Mutations in a minibinder against a Pseudomonas panipatensis methyltransferase-related protein

The starting design was a 92-residue minibinder that sat with three β-strands against helices and loops of its target, a methylated-DNA-protein-cysteine methyltransferase related protein from Pseudomonas panipatensis. All structures and binding effects described here were computed, and none were measured.

Target sequence: MCQRPSPSAPSAPDRQSQQMRREAIYLALSQVPQGFVVSYGELAALAGLGRAARLVGRILGQLPEDSRLPWHRVIAAGGRISLPLGSPSGDEQRARLRAEGVRIHNDRVDIRRHGWLSNQLS

Starting binder sequence: MSLSDAEKRRLKRKTLEIMERYAKSKGAQLEYYLGKNMFLFRVETKEGPLMWYYAENIIEVETPDGKLPKPVDVRSSKEIDEFLEKLERIAQ

Predicted structure:
């Protein structure tokens, strides 16, 4: 038998809610300026989704291939870059951040200098 | 009343053309998302960002001089044309 079990598709209201959450993240992400970063948890909060850092990670992993959203500006807590060095996406993220003038030292972004929300609170 | 699918496609296509041209003229990258019901655009220049989005029949724009125009209702081809004309002048 060549059929594989398909995961159950969410109902139409659930699908709309998932799309609304994705687009809230995209809107928040689009506002992060060049040269600055946010954490996954900060982006979730900006999008009105509470402390849903893992949801943000999943959503960013599913960006449409033809979009040009600044996913590279999203990092783990403490400035950590969670995408592995040597992976295509991890190397691309580091290259884009450096091209924007973002300092990366010991594979961590300098949050005091480049954290978008921390610099707004000064 | 809301924009038809054809009107949304025209808005997306025309604004993408204008914003790509603007980004090129500024030596900058165009950032965007083109969904069915939400469009997001941003070009970061030395003078500041030109960014705008469409959602729920409203367009909001931020211009490089930091002035934030009032949100604009866009519910018809006439209002699309008015917005496109404004965007062209900003992006020159």
């Amino acid at each position: 038998m060549c059929q594989r079990p398909s995961p159950s598709a969410p109902s139409a209201p659930d699908r709309q809610s998932q799309q609304m959450r994705r687009e809230a993240i995209y809107l928040a992400l689009s506002q992060v300026p060049q040269g600055f970063v946010v954490s996954y948890g900060e982006l979730a909060a900006l999008a009105g989704l509470g402390r849903a850092a893992r949801l943000v990670g999943r959503i960013l992993g599913q960006l449409p291939e033809d979009s040009r959203l600044p996913w590279h500006r999203v990092i783990a807590a403490g400035g950590r870059i969670s995408l592995p060095l040597g992976s295509p996406s991890g190397d691309e993220q580091r290259a884009r951040l450096r091209a924007e003038g973002v300092r990366i030292h010991n594979d961590r972004v300098d949050i005091r200098r480049h954290g978008w929300l921390s610099n707004q609170l000064s | 009343m809301s924009l038809s699918d054809a009107e949304k496609r025209r808005l997306k296509r025309k604004t993408l053309e204008i914003m790509e041209r603007y980004a090129k003229s500024k030596g900058a990258q165009l950032e965007y998302y083109l969904g069915k019901n939400m469009f997001l655009f941003r070009v970061e220049t030395k003078e500041g960002p030109l960014m705008w989005y469409y959602a729920e029949n409203i367009i909001e724009v931020e211009t490089p001089d930091g002035k934030l125009p009032k949100p604009v209702d866009v519910r018809s081809s006439k209002e699309i044309d008015e917005f496109l004309e404004k965007l062209e002048r900003i992006a020159q």

On the binder's first strand, Y32 paired its backbone with that of target R68, flanked by binder E31 against target P70 and binder Y33 against target E23 and Y26. From the second and third strands, binder M38, L40, M51 and Y53 covered the helical stretch from target E23 to Q31. Binder E20, on the first helix, formed a salt bridge with target R68. Each variant was built on the best design up to that point, called the template.

R42V put a short, branched side chain on the binder's second strand, where the arginine had only grazed target S30, Q31 and P33. In predicted binding, the variant was severely impaired. No reliable bound arrangement emerged, and the arginine's faint contacts did not explain so large a loss.

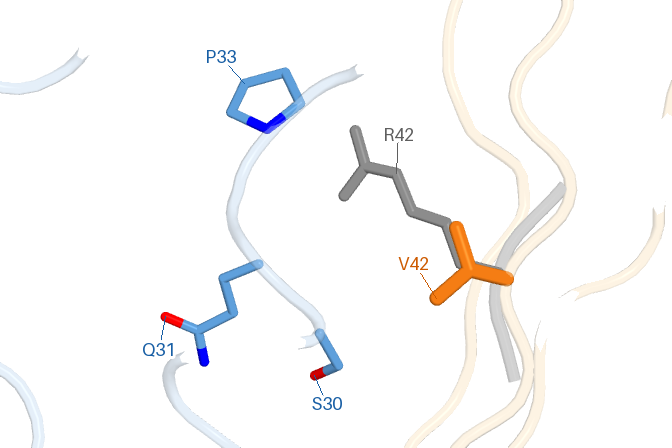
Binder R42V laid onto the template's pose near target S30, Q31 and P33, with the old side chain gray, the new one orange and target residues blue. Throughout, dashed lines are the polar contacts of just the one model drawn; the discussion ignores those that don't recur across predictions.

Y33F removed the hydroxyl from a first-strand tyrosine that hydrogen-bonded to target E23 and lay against target E23, Y26, P64, S67 and L69. The mutation was predicted to make the design bind far worse. The binder could not be placed with confidence. Since phenylalanine keeps the ring, the hydroxyl's bond to target E23 was probably important.

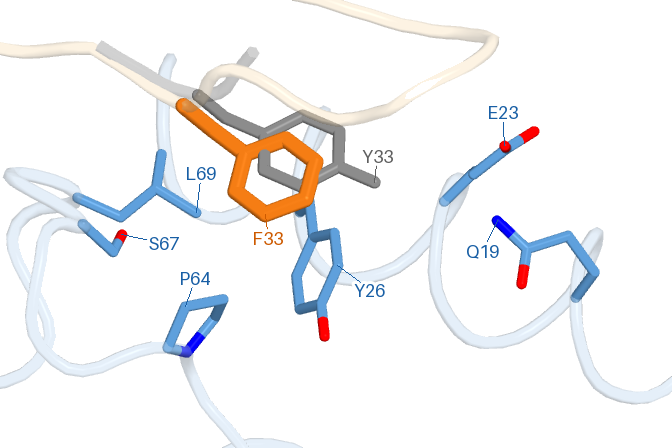
Binder Y33F among target Q19, E23, Y26, P64, S67 and L69.

R42K and E44D together shortened two second-strand side chains while preserving their charges. Binder R42 had brushed target S30, Q31 and P33, and binder E44 had rested on target Q34. With this pair, the binder's modelled grip was much weaker, and its position was uncertain. Charge alone was apparently insufficient, though the loss could not be assigned to either mutation.

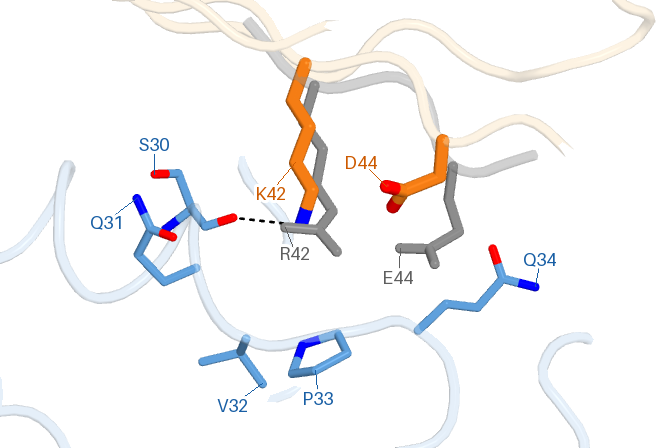
Binder R42K and E44D beside target S30 through Q34.

E31W placed a large aromatic ring on the first strand. The glutamate had touched target P70 and formed a salt bridge with target R73, but also lay near the like charge of target E100. According to the prediction, the variant bound better than the template, and it became the new template.

The tryptophan lay against target R68, L69, P70, H72 and R73, and the gain plausibly came from this broader coverage and from relief of the charge repulsion. Elsewhere, binder L34 gained a backbone-to-backbone hydrogen bond with target D66, and binder R42 and E44 bonded to the backbones of target S30 and Q34, respectively. Binder E20 lost its salt bridge, and binder Y33 lost contact with target L69.

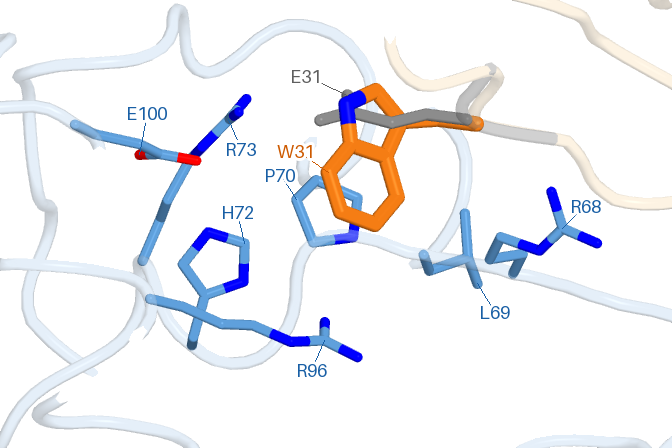
Binder E31W with target R68, L69, P70, H72, R73, R96 and E100.

E44A, made with W31 in place, cut a second-strand glutamate back to a methyl group. In this template the glutamate touched target Q34, hydrogen-bonded to its backbone and formed a salt bridge with target R73. The mutation sharply weakened predicted affinity and left no dependable model of the complex. Alanine can make neither polar interaction, which was the likely cause.

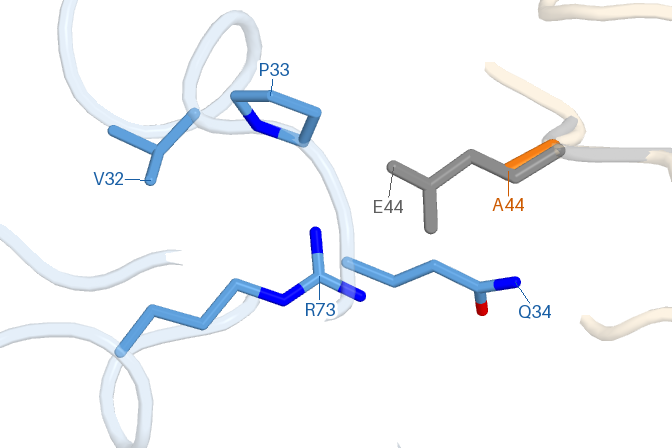
Binder E44A laid onto the template's pose near target V32, P33, Q34 and R73.

Y53F took the hydroxyl off a third-strand tyrosine that leaned on target L27. Computed binding was heavily impaired, with no clear placement of the binder. The contacts offered no explanation, since phenylalanine should be able to meet a leucine much as tyrosine does.

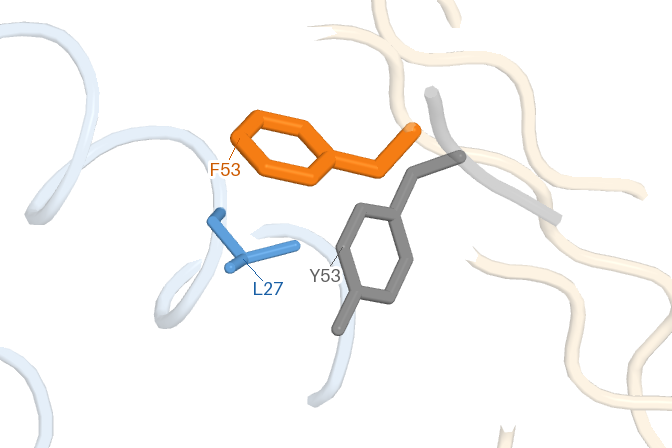
Binder Y53F next to target L27.

E44Q substituted a neutral amide for the carboxylate that engaged target R73 and the backbone of target Q34. This was predicted to make the design bind much worse, and no convincing complex formed. Glutamine has nearly the same size as glutamate and can still form hydrogen bonds, so the result pointed to a need for the negative charge.

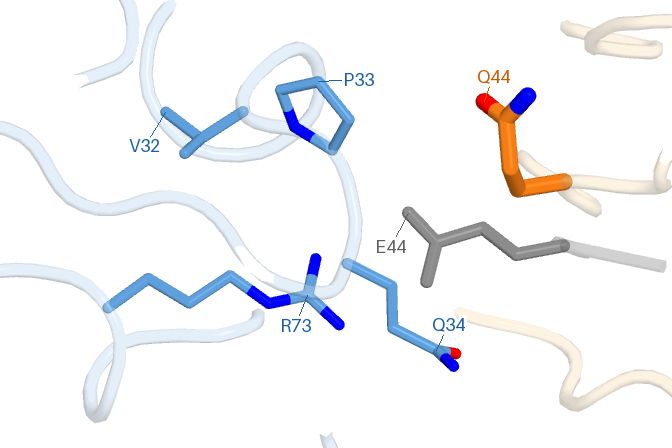
Binder E44Q with target V32, P33, Q34 and R73.

R42Q put a shorter, uncharged residue in place of the arginine, which in this template hydrogen-bonded to the backbone of target S30. With R42Q, the binder was expected to grip the target far less well. Its bound position was unresolved. Losing the bond may have contributed, but no trustworthy contacts were available to confirm that.

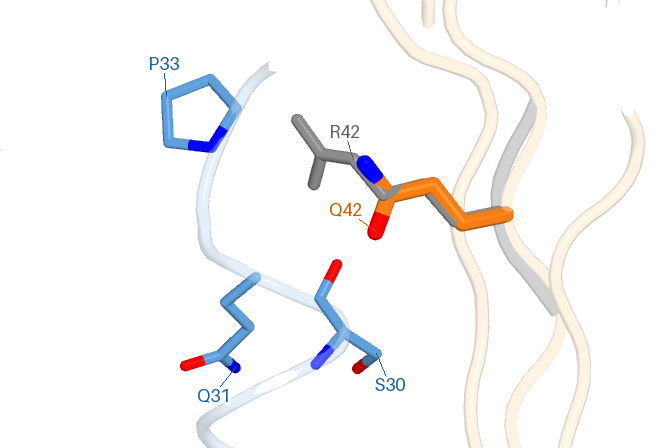
Binder R42Q laid onto the template's pose near target S30, Q31 and P33.

R42S exchanged the same arginine, with its bond to target S30, for a small hydroxyl-bearing residue. According to the prediction, the variant bound far worse than the template and had no well-defined place on the target. A smaller polar side chain did not appear to be an adequate substitute by itself.

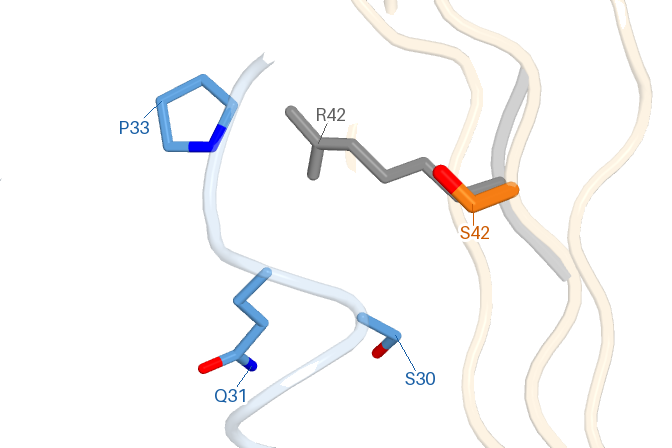
Binder R42S laid onto the template's pose beside target S30, Q31 and P33.

E44L introduced a hydrophobic side chain where the glutamate met target Q34 and R73. The mutation greatly reduced computed affinity, and the complex could not be modelled reliably. As with alanine and glutamine, the missing carboxylate was a likely reason, and nonpolar bulk did not seem to make up for it.

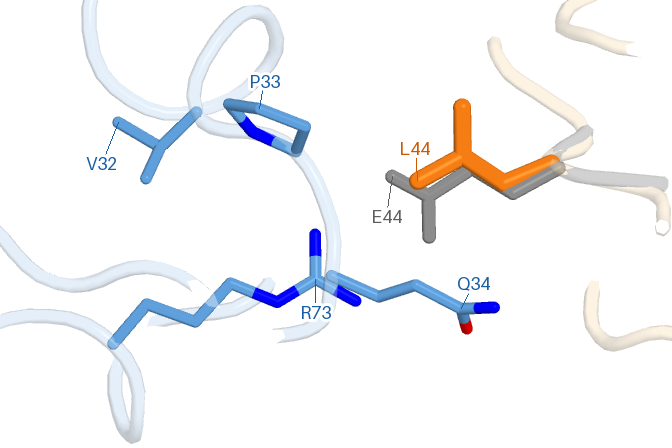
Binder E44L laid onto the template's pose near target V32, P33, Q34 and R73.

Y32H put a smaller, more polar ring on the first strand. The tyrosine had lain along target D66, S67 and R68, sharing a backbone hydrogen bond with the last of these. In modelled binding, the variant was badly impaired, and no credible arrangement was found. Histidine may have covered this target loop too poorly to support the backbone pairing.

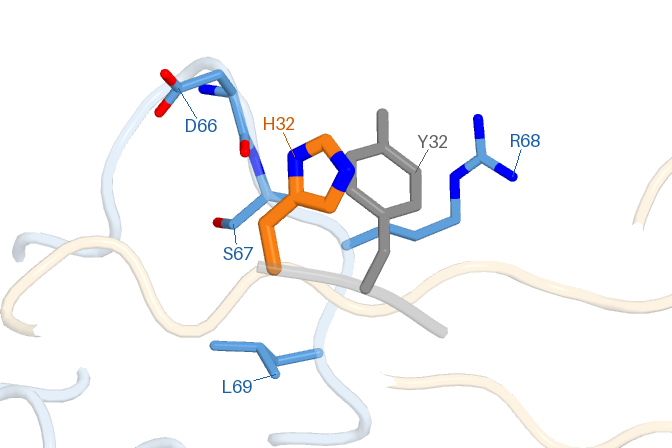
Binder Y32H laid onto the template's pose along target D66, S67, R68 and L69.

R42E and E44Y reversed the charge of the binder residue bonded to target S30 and put an aromatic ring in place of the one engaging target Q34 and R73. The pair was predicted to make the design bind far worse, leaving its placement in doubt. Loss of the acid at binder position 44 could have been enough, but the two effects were not separated. The template still carried only E31W.

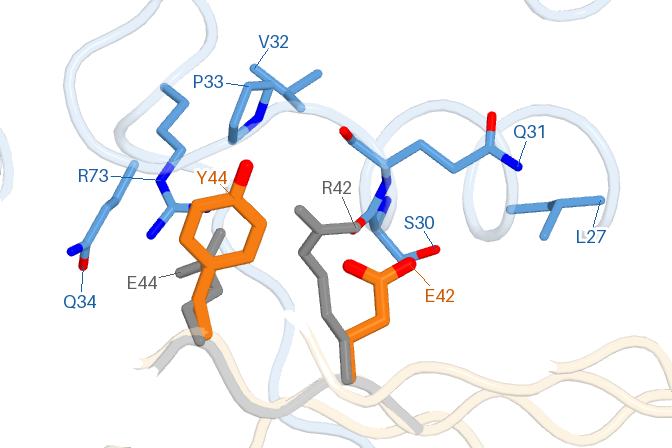
Binder R42E and E44Y laid onto the template's pose near target L27, S30 through Q34, and R73.

R42T and E60P changed the second strand and a binder loop together. The arginine had bonded to the backbone of target S30, while the glutamate had no consistent contact with the target. With both mutations, the binder was predicted to grip better, and both were carried forward.

Neither new residue made much contact: T42 skimmed target S30, and P60 skimmed target L46, A47 and G48. However, binder I59 now settled on target A24 and L27, and binder Y33 regained target L69, while binder E44 lost its contacts with target Q34. Proline restricts the backbone and may have shaped the loop to present I59, and threonine generally suits a strand. Neither mutation was tested alone, so the credit belonged to the pair. The arginine was evidently dispensable in this setting.

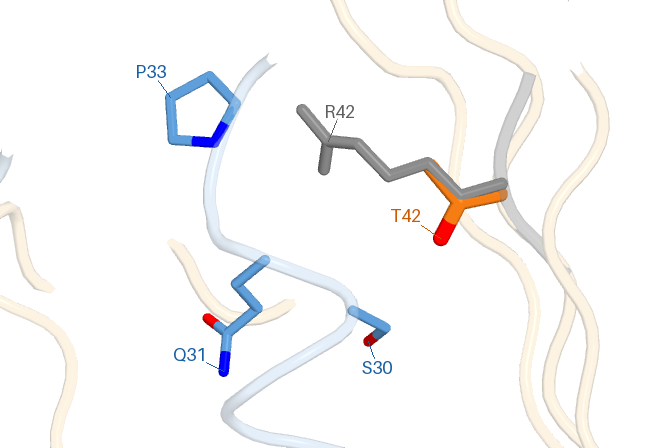
Binder R42T near target S30, Q31 and P33.

M38K placed a positive charge on the second strand, where methionine rested against target E23. According to the prediction, the variant bound much worse than the template and was not kept. The lysine still touched target E23 but formed no salt bridge with it. Binder Y33, Y53 and I59 lost contact with target L69, L27 and A24, respectively, although binder E20 regained its salt bridge and binder E44 its bond to target Q34. The lost nonpolar packing, and perhaps the cost of partly burying a charge, seemed to outweigh those polar gains.

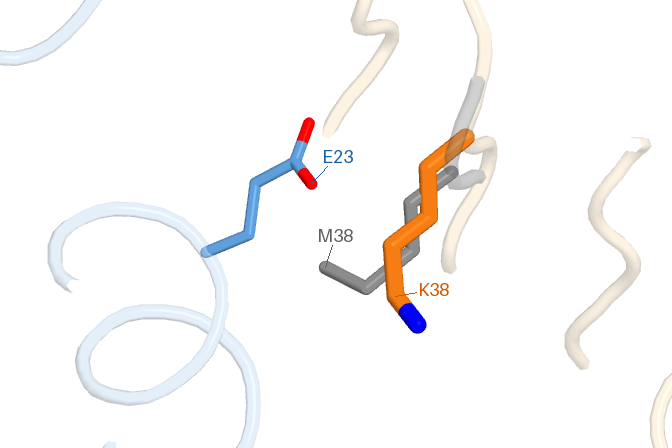
Binder M38K against target E23.

E62R reversed the charge of a binder loop residue whose backbone hydrogen-bonded to the backbone of target L46. The mutation improved predicted affinity and joined the template. R62 kept that bond, added packing against target L46 and gained a backbone-mediated hydrogen bond with target Q31. No salt bridge appeared, so the benefit may have come more from a closer fit of the loop than from the new charge.

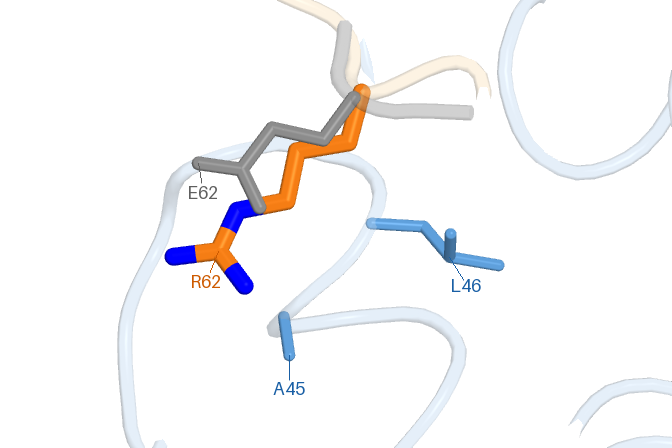
Binder E62R beside target A45 and L46.

Y32F removed the hydroxyl from the tyrosine lying along target D66, S67 and R68. Predicted binding was essentially unchanged, and the template kept tyrosine. Phenylalanine lost contact with target D66 but retained the other two contacts and the backbone bond to target R68. Taken with Y32H, this suggested that the six-membered aromatic ring mattered here and the hydroxyl added little.

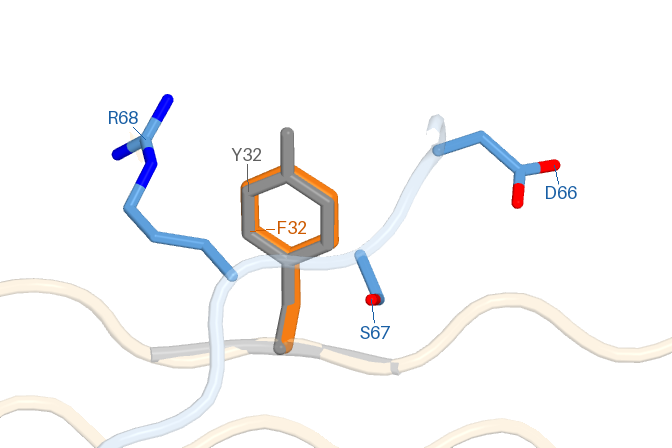
Binder Y32F along target D66, S67 and R68.

L34V shortened a first-strand leucine that touched target D66 and shared a backbone hydrogen bond with it. The mutation made little difference to how well the design was expected to bind, and leucine stayed. Valine made only marginal contact with target D66 and no longer showed the bond, which suggested that this end of the pairing contributed little.

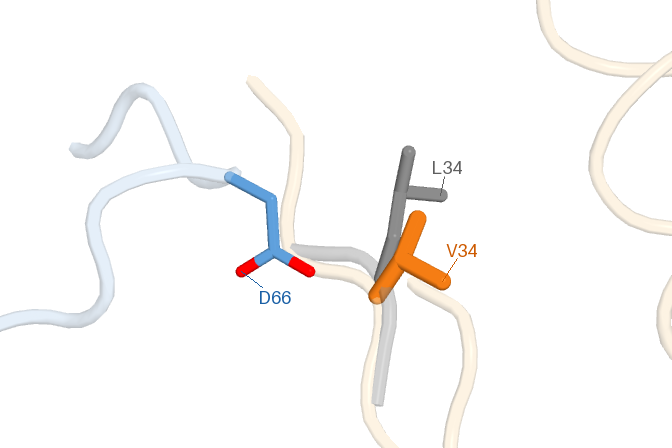
Binder L34V next to target D66.

The best design overall carried E31W, R42T, E60P and E62R. It was predicted to bind far better than the starting design, with a confidently modelled interface.

Final binder sequence: MSLSDAEKRRLKRKTLEIMERYAKSKGAQLWYYLGKNMFLFTVETKEGPLMWYYAENIIPVRTPDGKLPKPVDVRSSKEIDEFLEKLERIAQ

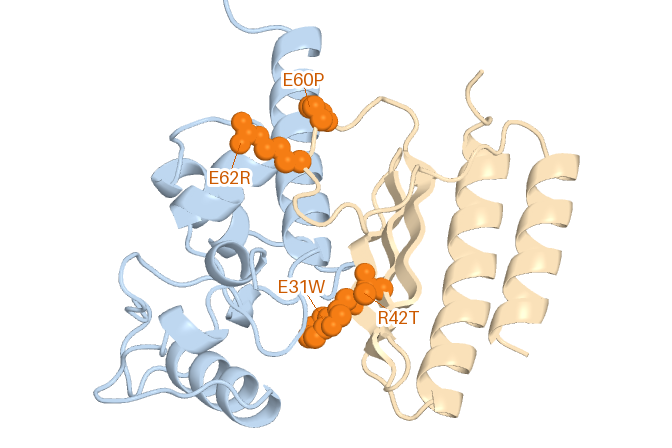
The whole final complex, with the target pale blue, the binder pale orange and the side chains that differ from the start as orange spheres.

For this target, the predictions favored three aromatic residues on the binder's first strand, set along the target loop from P64 to P70. These were tryptophan at binder position 31, tyrosine or phenylalanine at 32 with its backbone paired to target R68, and tyrosine at 33, which in the final design hydrogen-bonded to target Q19 and E23. They also favored glutamate at binder position 44, opposite target R73.

Over the target helix from E23 to Q31, the favored surface was largely nonpolar, made of binder M38, L40, M51, Y53, I59, V61 and L68, although only M38 and Y53 were varied. Threonine at binder position 42 was favored together with proline at 60. Arginine at binder position 62 suited target L46, which binder P64 also covered along with target W116 and L117.

The predictions argued against removing the hydroxyl from binder Y33 or Y53, placing histidine at 32 or lysine at 38, neutralizing 44, or changing 42 alone to valine, glutamine or serine. Chemical similarity was a poor guide, since the same tyrosine-to-phenylalanine mutation was predicted to be harmless at binder position 32 and very costly one residue away.